Scientist: The target is a bacterial DUF2256 and DUF3253 domain-containing protein: MTPEPKTCRSCGREITWRKKWERNWDEVAYCSAACRSHKISATDRKLEEAIRSLLAARAATSTICPSDAARAVSPDDWRELMEPARRAARRMVDAGEVDITQGGSVVDPSRAKGPIRIRRRP

The starting binder is this nanobody, numbered sequentially along its chain: EVQLLESGGGLVQPGGSLRLSCAASGFTYSFSYDSWVRQAPGKGPEWVSGIFSNSGYTYYADSVKGRFTISRDNSKNTLYLQMNSLRAEDTAVYYCARRDFGGTYNGRYFEYRGQGTLVTVSS

Folding the sequences together gives this model.
Amino acid sequence: MTPEPKTCRSCGREITWRKKWERNWDEVAYCSAACRSHKISATDRKLEEAIRSLLAARAATSTICPSDAARAVSPDDWRELMEPARRAARRMVDAGEVDITQGGSVVDPSRAKGPIRIRRRP
Amino acid sequence: EVQLLESGGGLVQPGGSLRLSCAASGFTYSFSYDSWVRQAPGKGPEWVSGIFSNSGYTYYADSVKGRFTISRDNSKNTLYLQMNSLRAEDTAVYYCARRDFGGTYNGRYFEYRGQGTLVTVSS
């Protein structure tokens, strides 16, 4: 009998229970030491705000690409912000704010491969 | 206190052009999202275009791409919408909106909307 999976606070991916957390699972918030050390920055929060703004005035069926948010925050360095934008989107799925889609269908953020779209959750 | 005032609406024939302005005051933050939203009679609001103040990067609804251009003049705190090749379906009250995120980026924001300016496209 194992606890329900939870979401990494940094990358937004699923954390599956492991025996090493047997005595402190309630305290586990990160999937790895790298994510635990990856402090959520002002840039990461700007990416979340950009996603919210781009989706807020659009129809609920409208989607955006992570590059739309990356370019909003740093047009000169937007390629470097692509993975941060995907991480921001995954955290926002966990927060109940958005869905991640591929080919028009909602997908599991932890298992999606290839290009994604972001859609406002009603 | 941020205040937004739209102007530049009016009656124009199909194929014509108009330039809308949105004058802002009280603007103190470098990261904000400014947008135009329109509402046709009897319909819900429709997002038209947006621009982020820090990057100047612009976004357009598919229905207006290639015909409308959003821009800002930061020295005048003024947002513009240049509307070309106007069609009857562009008839609406046009509102400017601003979402200011504050300097802390803690998920809080302030949202402002003007009173609107009417655009009528009719022969």

Every structure and outcome here reflects a model's prediction, with nothing measured at the bench.

What does R108Y in the binder's CDR3 do?

Colleague: It scores below the starting design, which remains the incumbent. Arg108 only grazes the target's Glu49, and with tyrosine the model cannot place the binder reliably. So faint a contact does little to explain the loss.

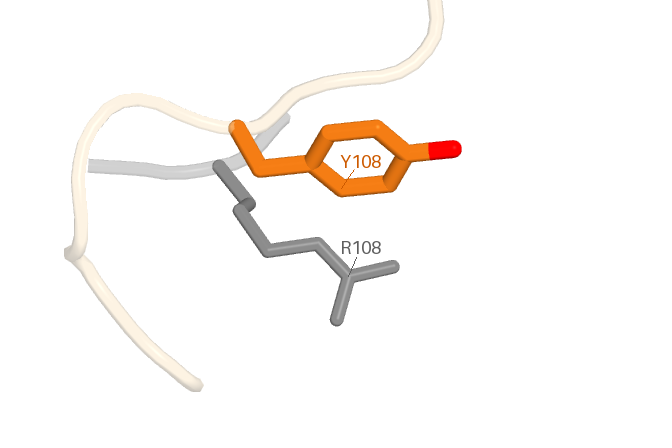
The R108Y site, with the old side chain in gray, the new in orange, and no target residue (otherwise blue) near enough to draw. In every panel, a dashed line is a polar contact in that particular model; only those that persist from model to model count as bonds in the text.

Scientist: And R99N, also in CDR3?

Colleague: That is expected to hurt badly. Arg99 rests against the target's Ser53, whereas the mutant has no dependable binding position. Asparagine may be too short to take arginine's place, and it lacks the charge.

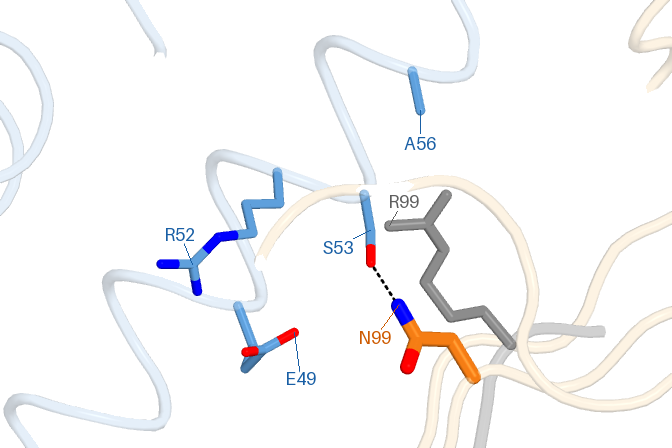
R99N beside target residues Glu49, Arg52, Ser53 and Ala56.

Scientist: What about Y33F in CDR1?

Colleague: The modelled interface improves, making this the incumbent. Tyr33 lies against the target's Ser53, and Phe33 reaches Leu54 as well. The binder's Arg99 also gains a hydrogen bond to that serine. Dropping the hydroxyl plausibly suits this partly nonpolar stretch of helix.

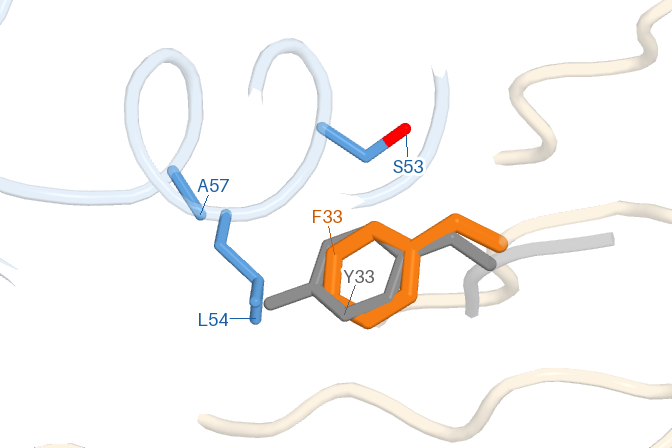
Y33F with target residues Ser53, Leu54 and Ala57.

Scientist: How does N54F in CDR2 fare?

Colleague: By the model it is more likely to bind, and it is carried forward. Asn54 merely brushes the target's Ala72 and Val73, while phenylalanine settles against Val73, a natural hydrophobic partner. The binder's Tyr57 gains contact with target Pro75, and its Tyr59 a hydrogen bond to the Ala72 backbone, though its Phe31 leaves target Lys46.

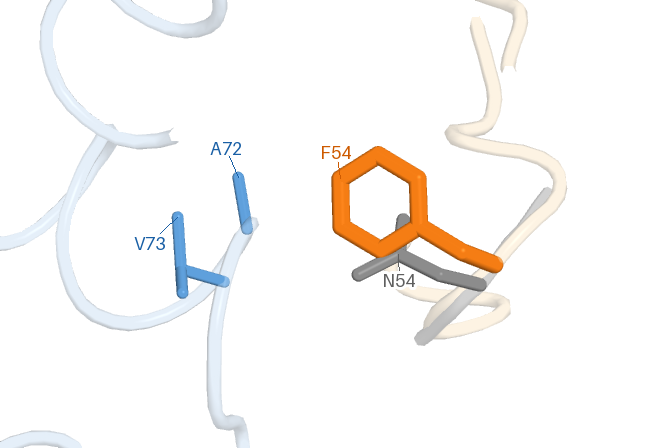
N54F with target residues Ala72 and Val73.

Scientist: And Y105N in CDR3?

Colleague: It scores below the incumbent. Tyr105 lies along the target's Arg45 and Lys46, but asparagine only skims Arg45, suggesting that a ring covers those long side chains better. Binder Phe31 recovers its contact with Lys46, while binder Arg99 loses a salt bridge to target Glu49.

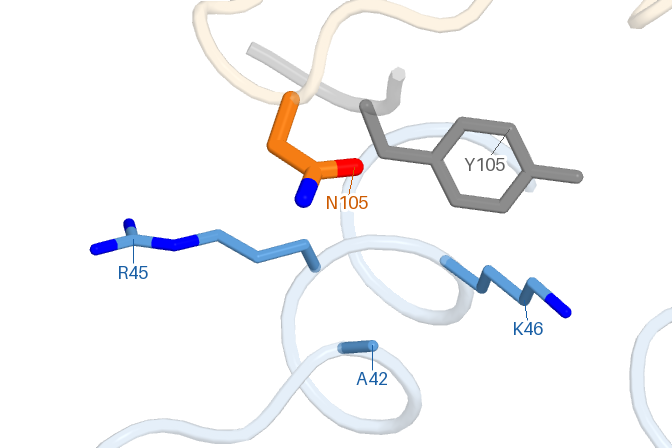
Y105N near target residues Ala42, Arg45 and Lys46.

Scientist: Suppose CDR2 takes F54I, Y57W and Y59S together.

Colleague: The modelled interface deteriorates sharply. In the incumbent, Phe54 meets target Val73, and Tyr57 covers target Arg71, Ala72 and Pro75. Tyr59 touches target Leu54 and Asp68 and hydrogen-bonds to the backbone of Asp68 and Ala72. The mutant has no trustworthy placement, and no single mutation can be blamed.

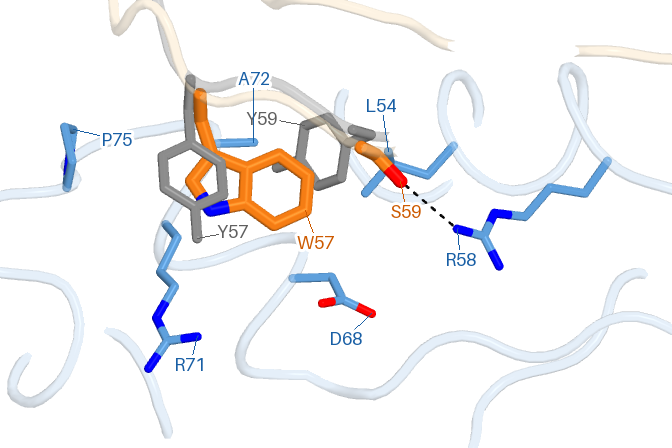
Y57W and Y59S with target residues Leu54, Arg58, Asp68, Arg71, Ala72 and Pro75.

Scientist: What of Y29S in CDR1, with Y109E and E111N in CDR3?

Colleague: The mutant scores about level, so the incumbent stays. None of the original residues touches the target consistently, which may explain the tolerance. Of the replacements, only Glu109 grazes it, at Ala56, and binder Tyr105 loses contact with target Lys46.

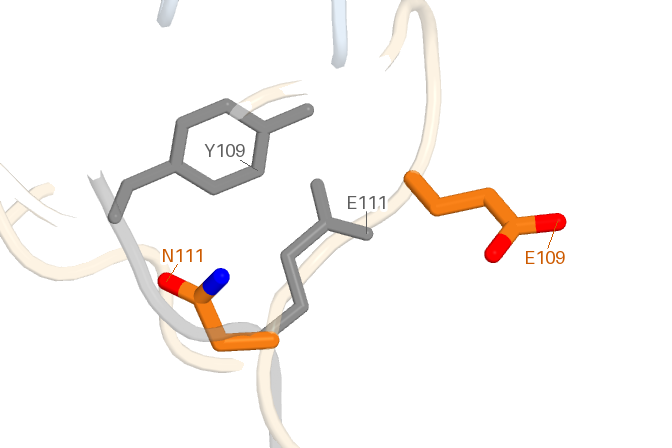
Y109E and E111N, with the old binder overlaid on the new pose and no target residue near enough to draw.

Scientist: And Y59V alone, in CDR2?

Colleague: It is about as likely to bind, by the model, and is not kept. Valine retains target Leu54 but gives up Asp68 and the backbone hydrogen bonds, so those appear dispensable. Binder Phe33 also loses Leu54, and binder Arg99 its salt bridge.

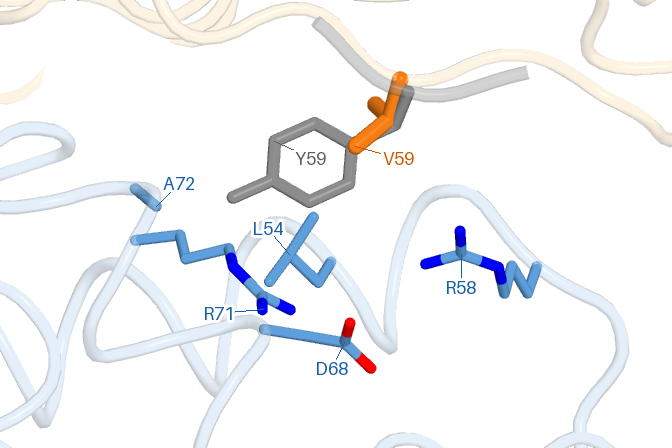
Y59V with target residues Leu54, Arg58, Asp68, Arg71 and Ala72.

Scientist: What happens with G107V in CDR3?

Colleague: It is expected to hurt. Glycine lightly touches the target's Glu49 and Arg52, while valine makes no lasting contact. Target Lys46 trades binder Tyr105 for Phe31. Perhaps a branched side chain restricts a loop shape that glycine allows.

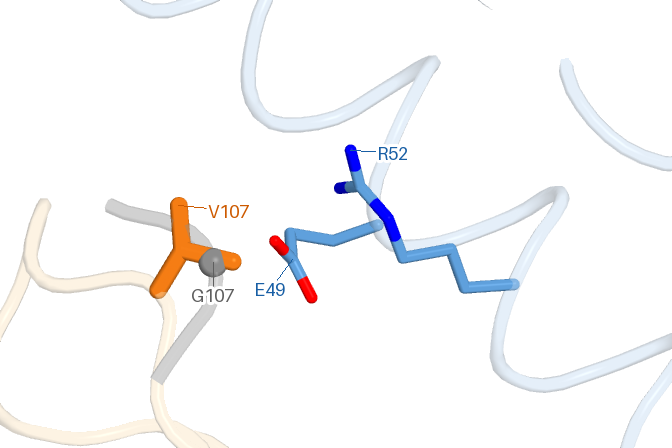
G107V near target residues Glu49 and Arg52.

Scientist: And S55G in CDR2?

Colleague: That scores below the incumbent. Ser55 hydrogen-bonds to the target's Ala72 backbone and sits against Pro75. Glycine scarcely reaches either, and binder Tyr57 loses Pro75 too. Serine probably anchors this loop at the end of the target helix.

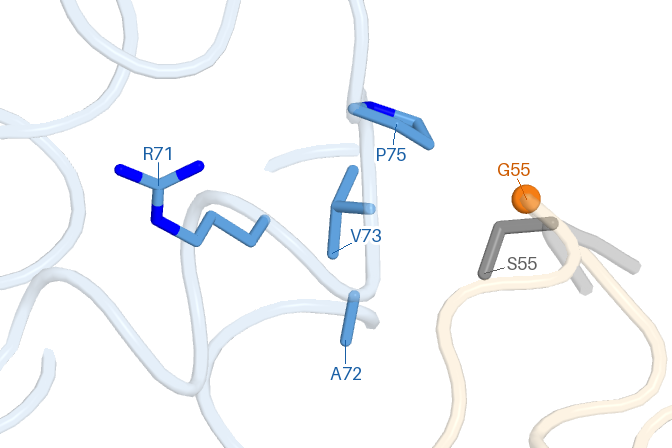
S55G with target residues Arg71, Ala72, Val73 and Pro75.

Scientist: How about R99E in CDR3?

Colleague: The model finds it far less likely to bind and gives it no reliable position. In the incumbent, Arg99 forms a salt bridge with target Glu49 and both touches and hydrogen-bonds to Ser53. Glutamate might repel Glu49, but neutral asparagine also fares very poorly, so losing arginine's reach or charge may be enough.

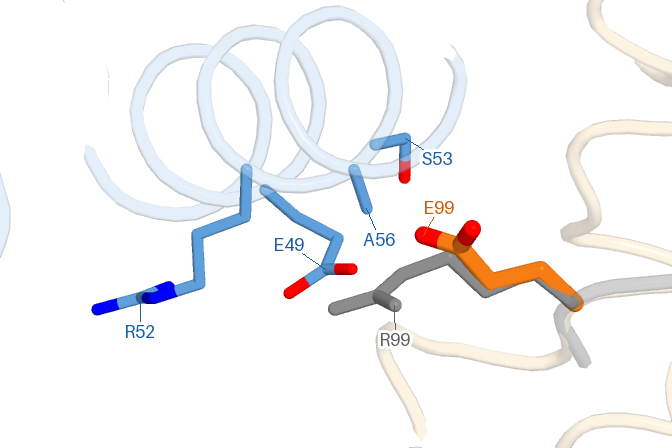
R99E overlaid on the earlier pose, with target residues Glu49, Arg52, Ser53 and Ala56.

Scientist: What does S55Y do in CDR2?

Colleague: It scores far below the incumbent. Serine's hold on target Ala72 and Pro75 gives way to a complex the model cannot settle. Taken with glycine, this suggests a site that needs a small hydrogen-bonding group and lacks room for a ring.

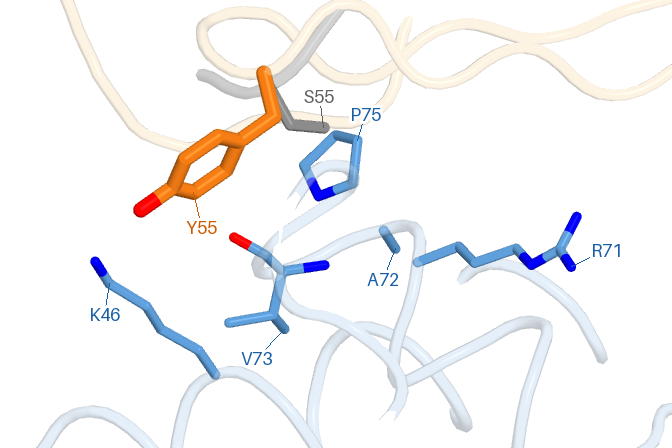
S55Y overlaid on the earlier pose, with target residues Lys46, Arg71, Ala72, Val73 and Pro75.

Scientist: And F33Y in CDR1, combined with F52D and Y59F in CDR2?

Colleague: Together they are expected to hurt greatly, and the binder's placement becomes uncertain. All three original residues touch target Leu54, with Phe52 also spanning target Ala50, Ser53 and Ala72. Burying aspartate on that mostly nonpolar patch could be costly, but its effect cannot be separated from restoring Tyr33 or removing Tyr59's hydroxyl.

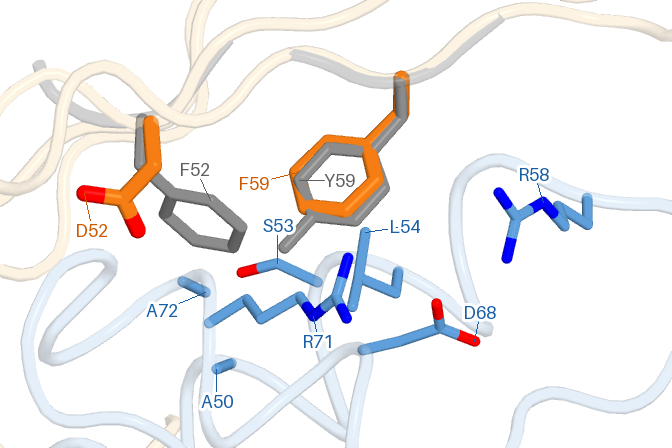
Y59F and F52D overlaid on the earlier pose, with target residues including Ala50, Ser53, Leu54, Asp68 and Ala72.

Scientist: What about Y57M in CDR2?

Colleague: The modelled interface deteriorates. Like tyrosine, methionine touches target Arg71, Ala72 and Pro75, although binder Tyr59 loses its hydrogen bond to Ala72. Y59V loses that bond without penalty, so the contacts leave this unexplained.

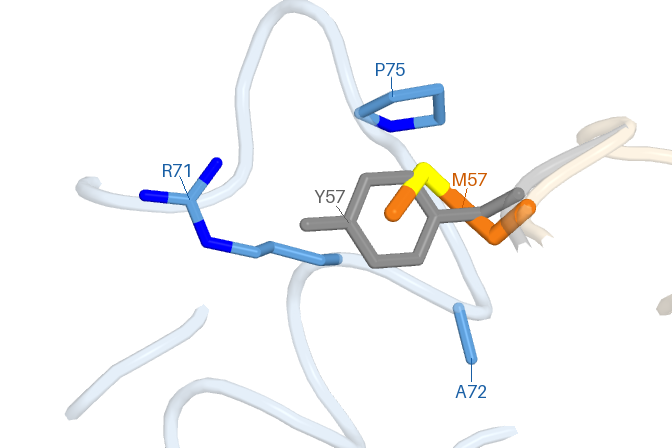
Y57M with target residues Arg71, Ala72 and Pro75.

Scientist: Suppose Y59V in CDR2 comes with G102S and R108Y in CDR3.

Colleague: That mutant scores above the incumbent and replaces it. The binder shifts, and where Arg108 has no stable contact, Tyr108 nestles against target Arg52, Leu55, Ala56 and Arg120 and hydrogen-bonds to the Glu97 backbone. Val59 keeps only target Leu54, while Ser102, unlike glycine, brushes target Glu49.

Elsewhere, binder Phe31 gains target Lys46, and Phe33 exchanges target Leu54 for Ala57. Binder Arg99 loses its salt bridge and hydrogen bond and approaches the target's like-charged Arg52. Tyr108 is a tempting explanation, but R108Y alone scores below the starting design, so the credit belongs to the combination in this background.

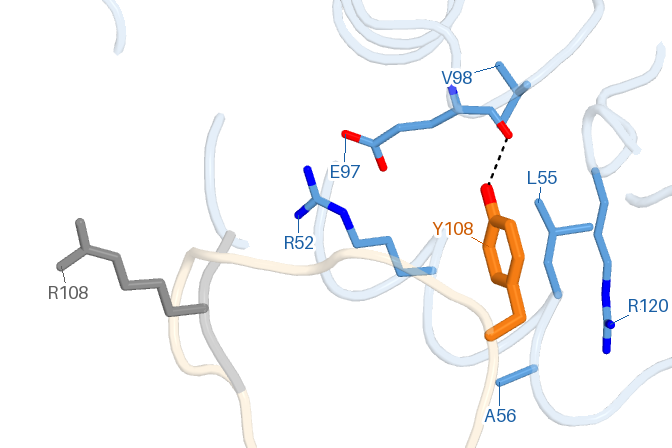
R108Y, with the old binder overlaid on the new pose, among target residues Arg52, Leu55, Ala56, Glu97, Val98 and Arg120.

Scientist: And Y108W in CDR3?

Colleague: It is expected to make little difference, and tyrosine stays. Tryptophan covers the same target patch and adds Val98, perhaps offsetting the lost bond to Glu97. Binder Arg99 moves from target Arg52 to Ala56, and binder Phe33 loses target Ala57.

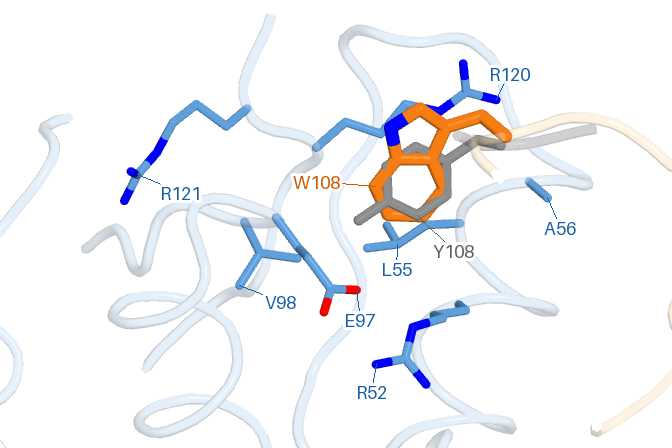
Y108W with target residues Arg52, Leu55, Ala56, Glu97, Val98, Arg120 and Arg121.

Scientist: How does R99H in CDR3 fare?

Colleague: By the model, it is less likely to bind. Locally it looks attractive: histidine replaces the like-charge encounter with packing against target Arg52 and adds a hydrogen bond to Ser53, while binder Tyr108 gains one to target Glu97. However, the binder's Phe33 loses target Ala57, its Phe101 loses target Lys46, and its Gly103 backbone loses a hydrogen bond to target Glu49. Those losses may outweigh the gains.

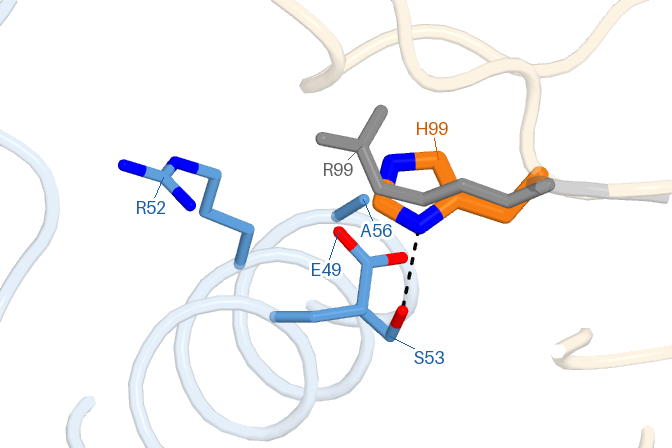
R99H with target residues Glu49, Arg52, Ser53 and Ala56.

Scientist: Which design is best overall?

Colleague: The one carrying Y33F, N54F, Y59V, G102S and R108Y. It scores far above the start, with a confidently predicted interface.

Its sequence is: EVQLLESGGGLVQPGGSLRLSCAASGFTYSFSFDSWVRQAPGKGPEWVSGIFSFSGYTVYADSVKGRFTISRDNSKNTLYLQMNSLRAEDTAVYYCARRDFSGTYNGYYFEYRGQGTLVTVSS

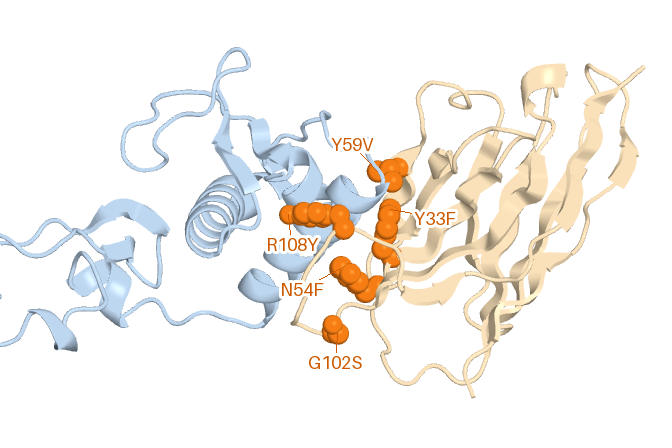
The final complex, with the target pale blue, the binder pale orange, and side chains that differ from the start as orange spheres.

Scientist: So what does this target want from a binder?

Colleague: The predictions favor aromatic side chains across its helices. Binder Phe33 and Phe52 cover the region around target Ser53, while binder Phe54 and Tyr57 cover target Arg71 to Val73 and Pro75. Between those rings, position 55 favors a small hydrogen-bonding serine, and position 59 accepts tyrosine or valine against target Leu54.

In CDR3, they favor arginine at 99, rings at 101 and 105, and glycine at 107. In the shifted pose, alongside Val59 and Ser102, either tyrosine or tryptophan at 108 suits the patch around target Leu55 and Arg120.

They argue against asparagine, glutamate or histidine at binder position 99, glycine or tyrosine at 55, methionine at 57, asparagine at 105 and valine at 107, and they suggest caution in replacing several CDR2 rings at once.